Designing a minibinder against the SMC-Scp complex subunit ScpB

The target is the SMC-Scp complex subunit ScpB from Parcubacteria group.
Target sequence: MAGLASKIESLLFVAGKPLTAKKIGELAETKEKDAEDALRELQREYLDRRSGIQLFSTGKTWQLGTAGNNSAVVEKFVKEEFAGELTRPQLETLTVIAYRGLISKGELEIIRGVSCGLILRNLMIRGLIDEEFDGKIKQSKYRISMEFARHLGLPSIEALPGYASLHSHEVIQTLMSQQSTKADEAKTE
The working design at the outset, a minibinder of 89 residues: MTDERLERALERARRLAERGGGARALRALLIFLMFNIFLEVIGERFPVRYDPDEDREEFERIRREFGDEFEDPLRALLEARRERARRRR

Here is the predicted structure of the unmutated complex.
Amino acid sequence: MAGLASKIESLLFVAGKPLTAKKIGELAETKEKDAEDALRELQREYLDRRSGIQLFSTGKTWQLGTAGNNSAVVEKFVKEEFAGELTRPQLETLTVIAYRGLISKGELEIIRGVSCGLILRNLMIRGLIDEEFDGKIKQSKYRISMEFARHLGLPSIEALPGYASLHSHEVIQTLMSQQSTKADEAKTE
Amino acid sequence: MTDERLERALERARRLAERGGGARALRALLIFLMFNIFLEVIGERFPVRYDPDEDREEFERIRREFGDEFEDPLRALLEARRERARRRR
């Protein structure tokens, strides 16, 4: 495996999301074409040795993933991770995220009254929530993962009892606005 | 959970917030939602680690603030789990 391919493998592993050959070239300080050639070679090497990790492409982006013929063992592991016990703080956090649908860390912390960074990371590692970047407010937001919703027997999180009433209810939005204003006033003092 | 219970809980949260208890109102509503709705959905599909004695004071406060609208479905769920565990021994 060439030195460039080794660097690209490390970038793909740590990124945990699809990357373009252009972005990879920028990070590895090489031309986009050379990054693309190395990506194809890395993909070939995974295929040739029948690796449990494969390199996938949508034409523009590249991402590591598990080999499709190992789906049974991967699925078993995922099911066991969902079987773990929920702690009280995890339940509280999941309840808020579920009924808000998509919520920022700041909004979550207003409702819970405590810092939530570690809990959010732990829930993401368990695959119970997903992070989504909101470019308009330049902040990450969180939602219940599709896999967790399916595990609960829901076609989507919107099927939760009371979701439509709670998701956009004026009382909840008013209470959150009042708490955000108090937090801003404390900062200026 | 019926819409009436949910609407009464929301109204009580609003009243508590009007008396200057906005943070407490949000906390109480979160606890109400978690125990009365969300846990019914996750029920036996996802295990919950919970000791009711650790939350007794908070449950008593919430019952005072929400009255009859607050049930303790988590306690009932955990008792049912304890009974099943005892039978499996």
């Amino acid at each position: 495996m060439a030195g460039l391919a080794s660097k690209i493998e490390s970038l793909l592993f740590v990124a945990g999301k699809p990357l373009t050959a252009k972005k990879i070239g920028e990070l590895a300080e090489t031309k986009e074409k050379d990054a693309e050639d190395a990506l194809r070679e890395l993909q070939r090497e995974y295929l040739d040795r029948r690796s449990g990790i494969q390199l996938f492409s949508t034409g523009k982006t590249w991402q590591l993933g598990t080999a499709g013929n190992n789906s049974a063992v991967v699925e078993k592991f995922v099911k066991e991770e969902f079987a773990g016990e929920l702690t009280r703080p995890q339940l509280e956090t999941l309840t808020v995220i579920a009924y808000r649908g998509l919520i920022s860390k700041g909004e979550l912390e207003i409702i819970r009254g405590v810092s939530c960074g570690l809990i959010l990371r732990n829930l993401m590692i368990r695959g119970l929530i997903d992070e989504e970047f909101d470019g308009k407010i330049k902040q990450s937001k969180y939602r219940i993962s599709m896999e967790f919703a399916r595990h609960l027997g829901l076609p989507s999180i919107e099927a939760l009892p009371g979701y439509a009433s709670l998701h956009s209810h004026e009382v909840i939005q008013t209470l959150m606005s009042q708490q955000s204003t108090k937090a801003d006033e404390a900062k200026t003092e | 959970m019926t819409d009436e219970r949910l609407e009464r809980a929301l109204e009580r949260a609003r009243r508590l917030a009007e008396r200057g208890g906005g943070a407490r109102a949000l906390r109480a509503l979160l606890i109400f939602l978690m125990f009365n709705i969300f846990l019914e959905v996750i029920g036996e599909r996802f295990p919950v680690r919970y000791d009711p004695d650790e939350d007794r004071e908070e449950f008593e406060r919430i019952r005072r603030e929400f009255g009859d609208e607050f049930e303790d479905p988590l306690r009932a769920l955990l008792e049912a789990r304890r009974e099943r565990a005892r039978r499996r021994r």
Every structure and every binding effect described here is computed by structure-based prediction; none has been measured.

Q: What happens if the first candidate carries L10Y on the binder's helix 1 and M34T on its helix 2?

A: It is less likely to bind, by the model, so the working design stays as it is. L10 starts out packed against the target's L166 and H169, while M34 only grazes T95. The model finds no reliable placement for the candidate, so its new contacts can't be read. Both mutations add polarity where the binder had greasy side chains, which may be part of the problem, but the two effects can't be separated.

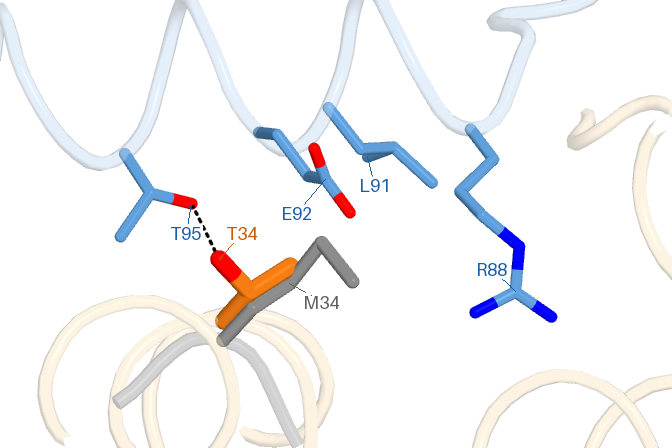
Close-up of M34T, with the old side chain gray, the new one orange and the target's R88, L91, E92 and T95 blue. Each close-up shows one of several predicted models, with close polar atoms joined by dashes; the text follows the consensus of the predictions, so the two can differ.

Q: How does the working design take four mutations at once, A17S/F38Q/Y50K/D55Q, spread over helix 1, helix 2, a loop and helix 3?

A: Computed binding goes down sharply, and the candidate is dropped. F38 is the residue with most to lose: it sits among the target's L94, T95, A98, Y99 and L160. D55 forms a salt bridge with the target's R88, and A17 and Y50 have only marginal contacts, with Q178 and R88. Again no trustworthy placement emerges. Polar glutamine is probably a poor replacement for phenylalanine in such a greasy setting, though the other three mutations may contribute.

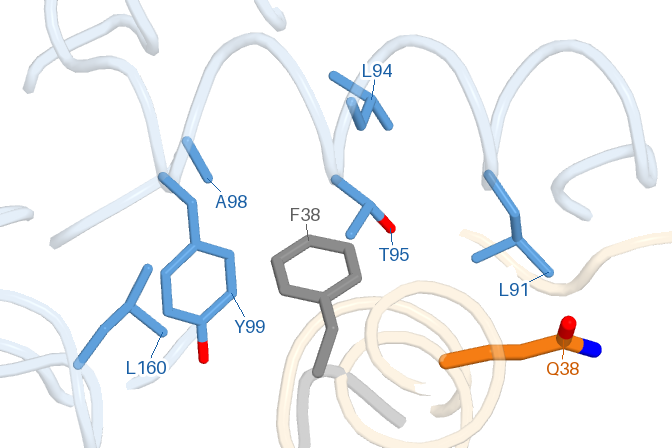
Close-up of F38Q, laid onto the earlier design's pose, with the target's L91, L94, T95, A98, Y99 and L160.

Q: Does A28R on helix 2, paired with F46Y in the loop that follows, change the outlook?

A: Yes, this candidate is expected to be a stronger binder, and it becomes the working design. Residue 28 has no steady contact with the target before or after. F46 packs on the target's F82, L86, L128, F148 and H151; Y46 keeps L86, L128 and F148 and adds a hydrogen bond to R126. A likely reason is that tyrosine stays aromatic while its hydroxyl gains a polar partner, although A28R came along too.

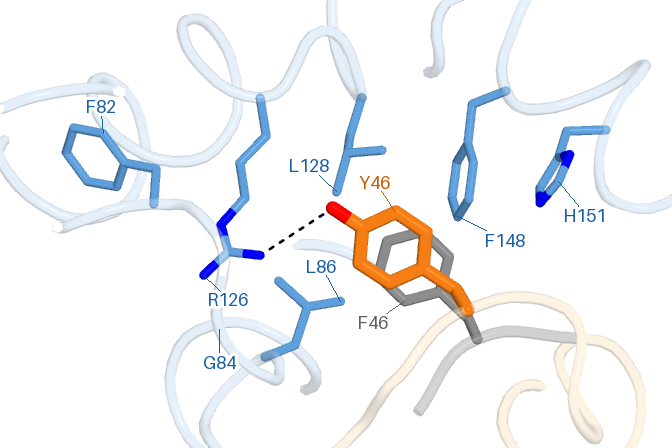
Close-up of F46Y, with the target's F82, G84, L86, R126, L128, F148 and H151.

Q: What do E18D on helix 1 and P47F in the loop do together?

A: The candidate is expected to be a much weaker binder, and the working design is kept. Residue 18 touches nothing steadily in either form. F47 still packs on the target's E85 and keeps its backbone hydrogen bonds with L86, even adding one with G84. Its neighbors fare less well: Y46 loses the bond to R126, and R45 loses its backbone bond to H151. The bulkier phenylalanine may disturb this loop, but E18D can't be ruled out as a cause.

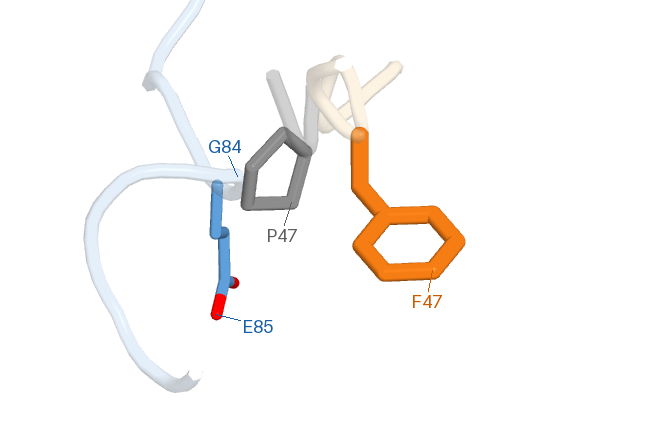
Close-up of P47F, with the target's G84 and E85.

Q: Can V41T and I42A, both on helix 2, be combined with D55N on helix 3?

A: Computed binding barely moves, and the working design is retained. V41 packs on the target's L152, L160 and P161, whereas T41 keeps only L160. I42 is a light contact with L91 and L152, and A42 just brushes L152. N55 replaces the salt bridge to R88 with a hydrogen bond. These thinner contacts would suggest a loss, so they don't explain the level result.

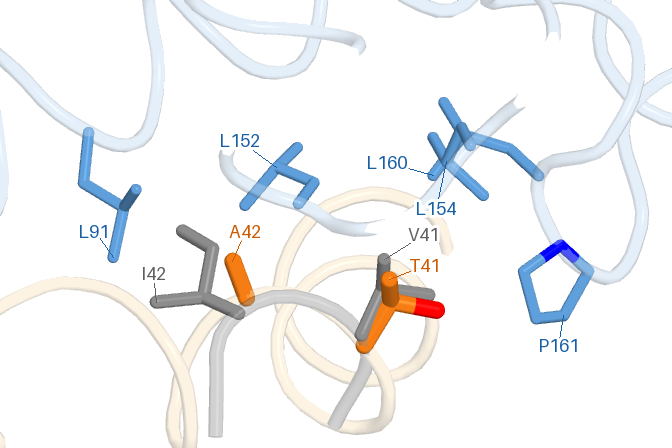
Close-up of V41T and I42A, with the target's L91, L152, L154, L160 and P161.

Q: What follows from E11D on helix 1, G21A in the loop after it, and A23R/F35R on helix 2?

A: By the model, this candidate is more likely to bind, and it takes over as the working design. E11 sits near the target's E170, a like charge; D11 instead hydrogen-bonds to H169. R23 reaches the backbone of L175 and pairs with E185, where A23 had only faint contacts. F35 packs on R88, L91 and E92; R35 forms a salt bridge with E92 but lies close to the positive R88. Residue 21 makes no steady contact. The new charge pairings may help, but no single mutation can claim the gain.

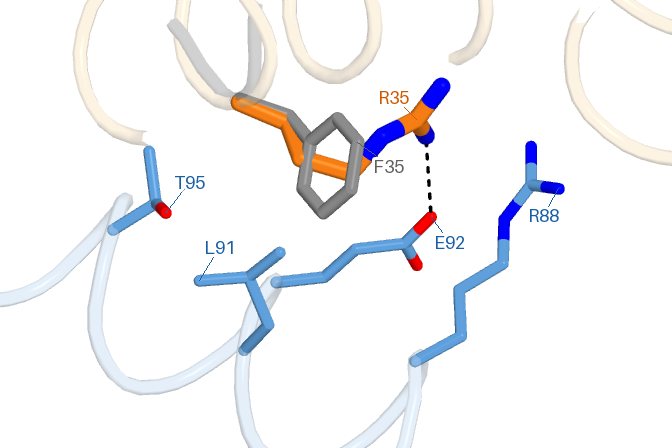
Close-up of F35R, with the target's R88, L91, E92 and T95.

Q: Suppose L10F/D11N on helix 1 joins R24Y/R35M on helix 2. Is that an advance?

A: No, computed binding goes down and the working design stands. F10 keeps the target's H169 and V171 but gives up S165 and L166. N11 loses the hydrogen bond to H169, and Y24 loses a faint contact with T188. M35 packs on R88 and L91 but can't form the salt bridge with E92. The lost polar pairings plausibly matter, though the four mutations can't be told apart.

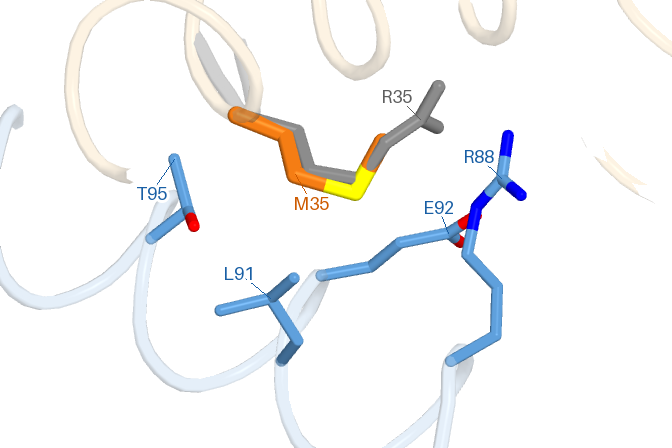
Close-up of R35M, with the target's R88, L91, E92 and T95.

Q: How does the working design respond to L6F on helix 1 with L30E/R35E on helix 2?

A: It is expected to become a weaker binder, so the candidate is set aside. L6 packs on the target's G162, S165 and L166, while F6 keeps only L166. L30 sits against V171 and I172; E30 touches H169 instead. E35 pairs with R88 but now lies near the like-charged E92. Placing a charge at 30, where the old partners are greasy, is a probable cost, but it is only one of three changes.

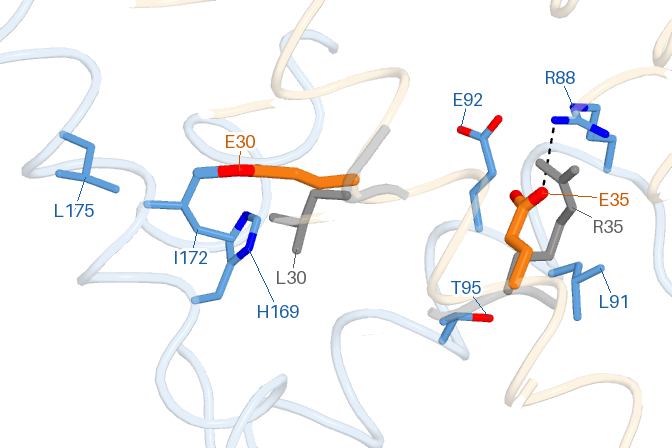
Close-up of R35E and L30E, with the target's R88, L91, E92, T95, H169, I172 and L175.

Q: Where do T2S, near the start of the chain, and A17R on helix 1 lead?

A: Computed binding goes up, and this candidate is the new working design. Residue 2 has no steady contact in either form. A17 also had none, whereas R17 forms a salt bridge with the target's D184. That opposite-charge pairing is the likeliest source of the gain, even though R27 loses its salt bridge with E185 in the same model.

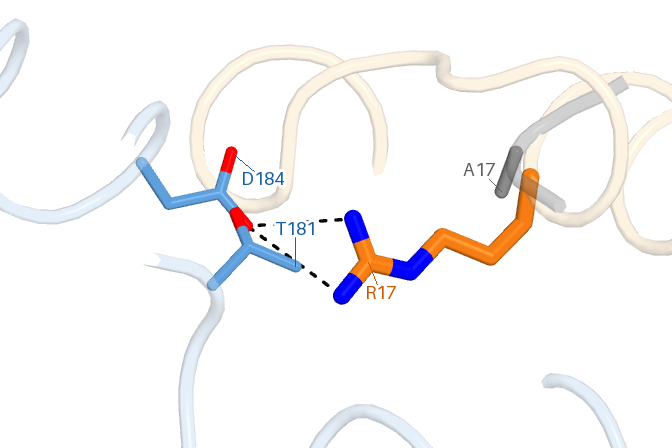
Close-up of A17R, with the target's T181 and D184.

Q: What if G22S, in the loop between the first two helices, is tried with P47G?

A: The candidate is less likely to bind, by the model, and the working design doesn't change. G22 merely grazes the target's D184, and S22 has no steady contact. G47 keeps the backbone hydrogen bonds with L86 but no longer packs on E85. Glycine has no side chain to fill that space and is more flexible, which may weaken the loop, though G22S shares the test.

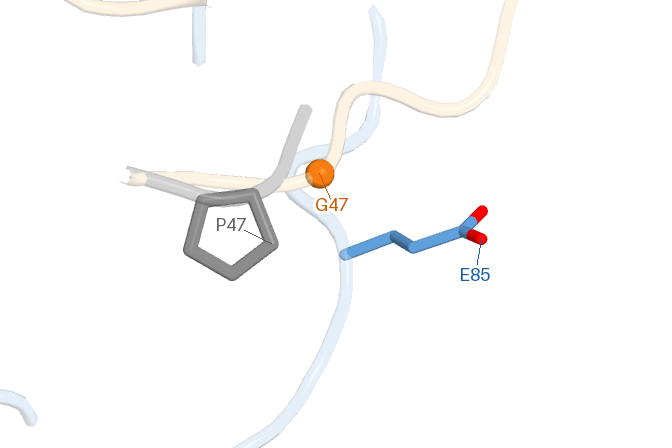
Close-up of P47G, with the target's E85.

Q: Does P47G do any differently beside R12A on helix 1 and R49E in the loop?

A: Computed binding goes down, this time by a large margin, and the candidate isn't kept. Residue 12 has no steady contact before or after. G47 again loses its packing on E85. E49 keeps the backbone bonds with L86 and packs on T87, but it brings a negative charge close to the target's E85. That repulsion may add to the loss, yet the share of each mutation is unknown.

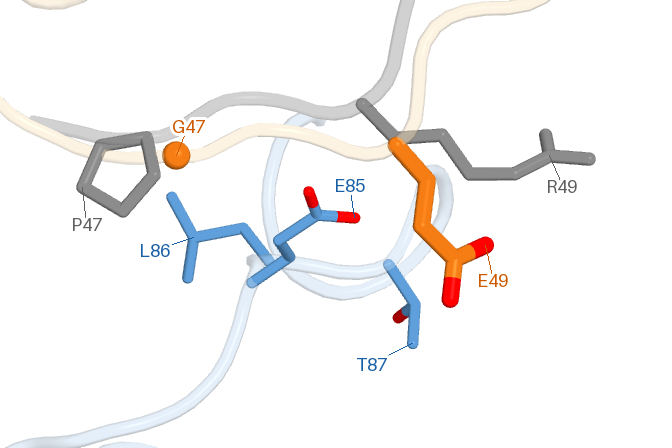
Close-up of R49E and P47G, with the target's E85, L86 and T87.

Q: What is the effect of E18T on helix 1 with R23Q at the start of helix 2?

A: This candidate is expected to be a far weaker binder, and the working design holds. E18 lies near the target's E170, a like charge, and T18 relieves that without any visible benefit. R23 hydrogen-bonds to the backbone of L175 and S177 and packs on D184; Q23 only skims L175 and Q178. The shorter, uncharged side chain probably gives up useful contacts, but E18T may also matter.

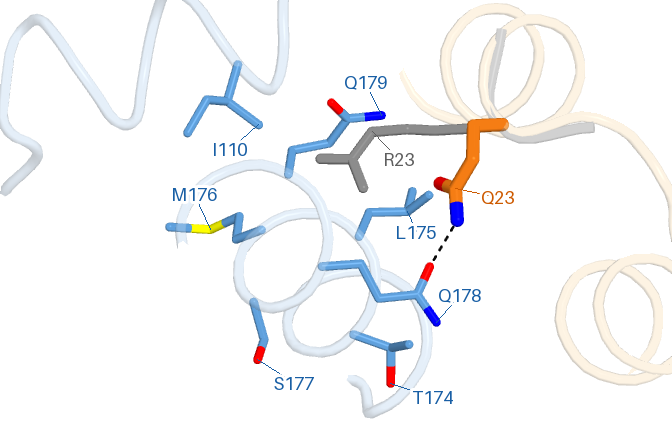
Close-up of R23Q, with the target's I110, T174, L175, M176, S177, Q178 and Q179.

Q: Could D3F on helix 1 and E54D on helix 3 offer something new?

A: The model predicts weaker binding, so neither mutation is carried forward. D3 is a faint neighbor of the target's G162, while F3 packs on P161 and G162. Meanwhile L6 loses G162 and S165, and L10 loses S165. D54 only lightly meets R88, which E54 packed against. The large aromatic ring may be crowding the nearby leucines, at a net cost.

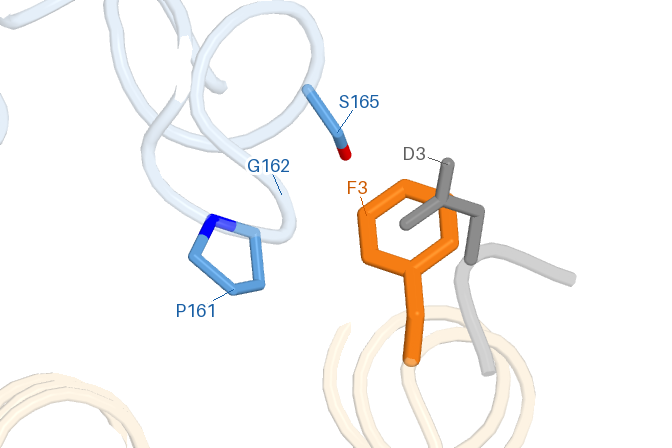
Close-up of D3F, with the target's P161, G162 and S165.

Q: How much does it matter if R23E and I37A, both on helix 2, go in together?

A: Very little: computed binding is about level, and the working design remains. E23 packs on the target's L175 but gives up the backbone hydrogen bonds and sits near D184, a like charge. A37 keeps P161 and loses light contacts with Y99 and L166. The contacts alone would suggest a loss, so the tie is unexplained.

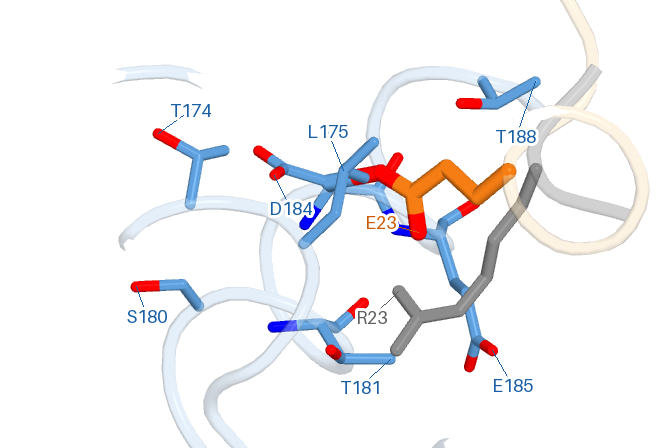
Close-up of R23E, with the target's T174, L175, S180, T181, D184, E185 and T188.

Q: What do R35A and I42V on helix 2 do alongside R49E in the loop?

A: The candidate is expected to be a stronger binder and becomes the working design. R35 had a salt bridge with the target's E92 but also sat close to R88; A35 simply packs on L91 and T95. V42 packs on F148 and L152, where I42 made only light contacts. E49 keeps the backbone bonds with L86. Removing the like charge beside R88 may help, but the three mutations aren't separated.

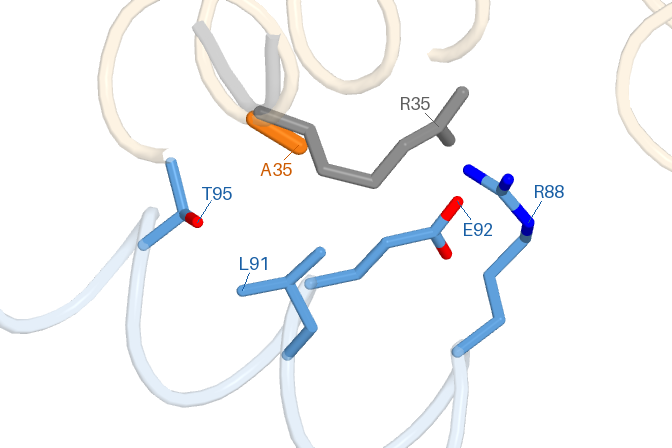
Close-up of R35A, with the target's R88, L91, E92 and T95.

Q: Finally, can L10F on helix 1 be joined with V48T in the loop?

A: Computed binding goes down heavily, and the working design stays. L10 packs on the target's S165, L166, H169, V171 and I172, while F10 has no steady contact at all. The whole predicted pose shifts, and L6 loses its partners too. T48 still packs on L86. Phenylalanine is probably too bulky for the place leucine fills, though V48T was present as well.

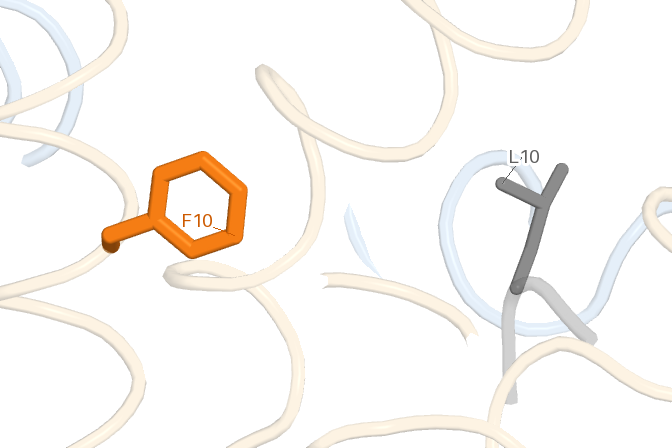
Close-up of L10F, with the old binder laid onto the new pose and no target residue close enough to be drawn.

Q: Which design is best overall, and what does this target want from a binder?

A: The best is the working design that came out of R35A/I42V/R49E, and it is predicted to bind far better than the starting one.
Final sequence: MSDERLERALDRARRLRERGAGRRALRRLLIFLMANIFLEVVGERYPVEYDPDEDREEFERIRREFGDEFEDPLRALLEARRERARRRR

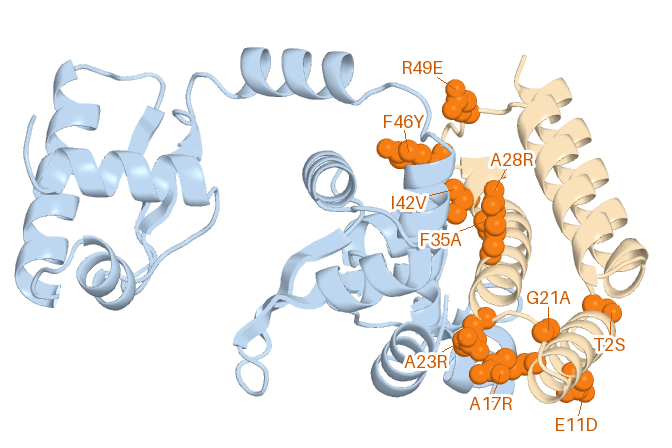
The whole final complex, with the target pale blue, the binder pale orange and the side chains that differ from the start as orange spheres.

The predictions favor a greasy core on two helices. F38 fills a pocket lined by the target's L91, L94, T95, A98, Y99 and L160, and should stay large and nonpolar. Leucines suit 6 and 10: phenylalanine or tyrosine there appeared only in weaker candidates, always with other mutations. Positions 30 and 34 also look best left nonpolar. Position 42 accepts valine and tolerates alanine.

Around that core, arginine at 17 suits the acidic D184. Arginine at 23 is a reasonable choice, but the level result with glutamate shows that charge isn't the whole story there. At 35, arginine and then alanine came with gains, methionine and glutamate with losses, so a small side chain is a sensible default.

In the loop, tyrosine at 46 offers both aromatic packing and a bond to R126. Proline at 47 is worth keeping, since phenylalanine and glycine both came with losses, though never alone. Glutamate at 49 appeared in both a gain and a loss, so its own effect is open. E18 also merits caution: both replacements came with large losses that its contacts don't explain.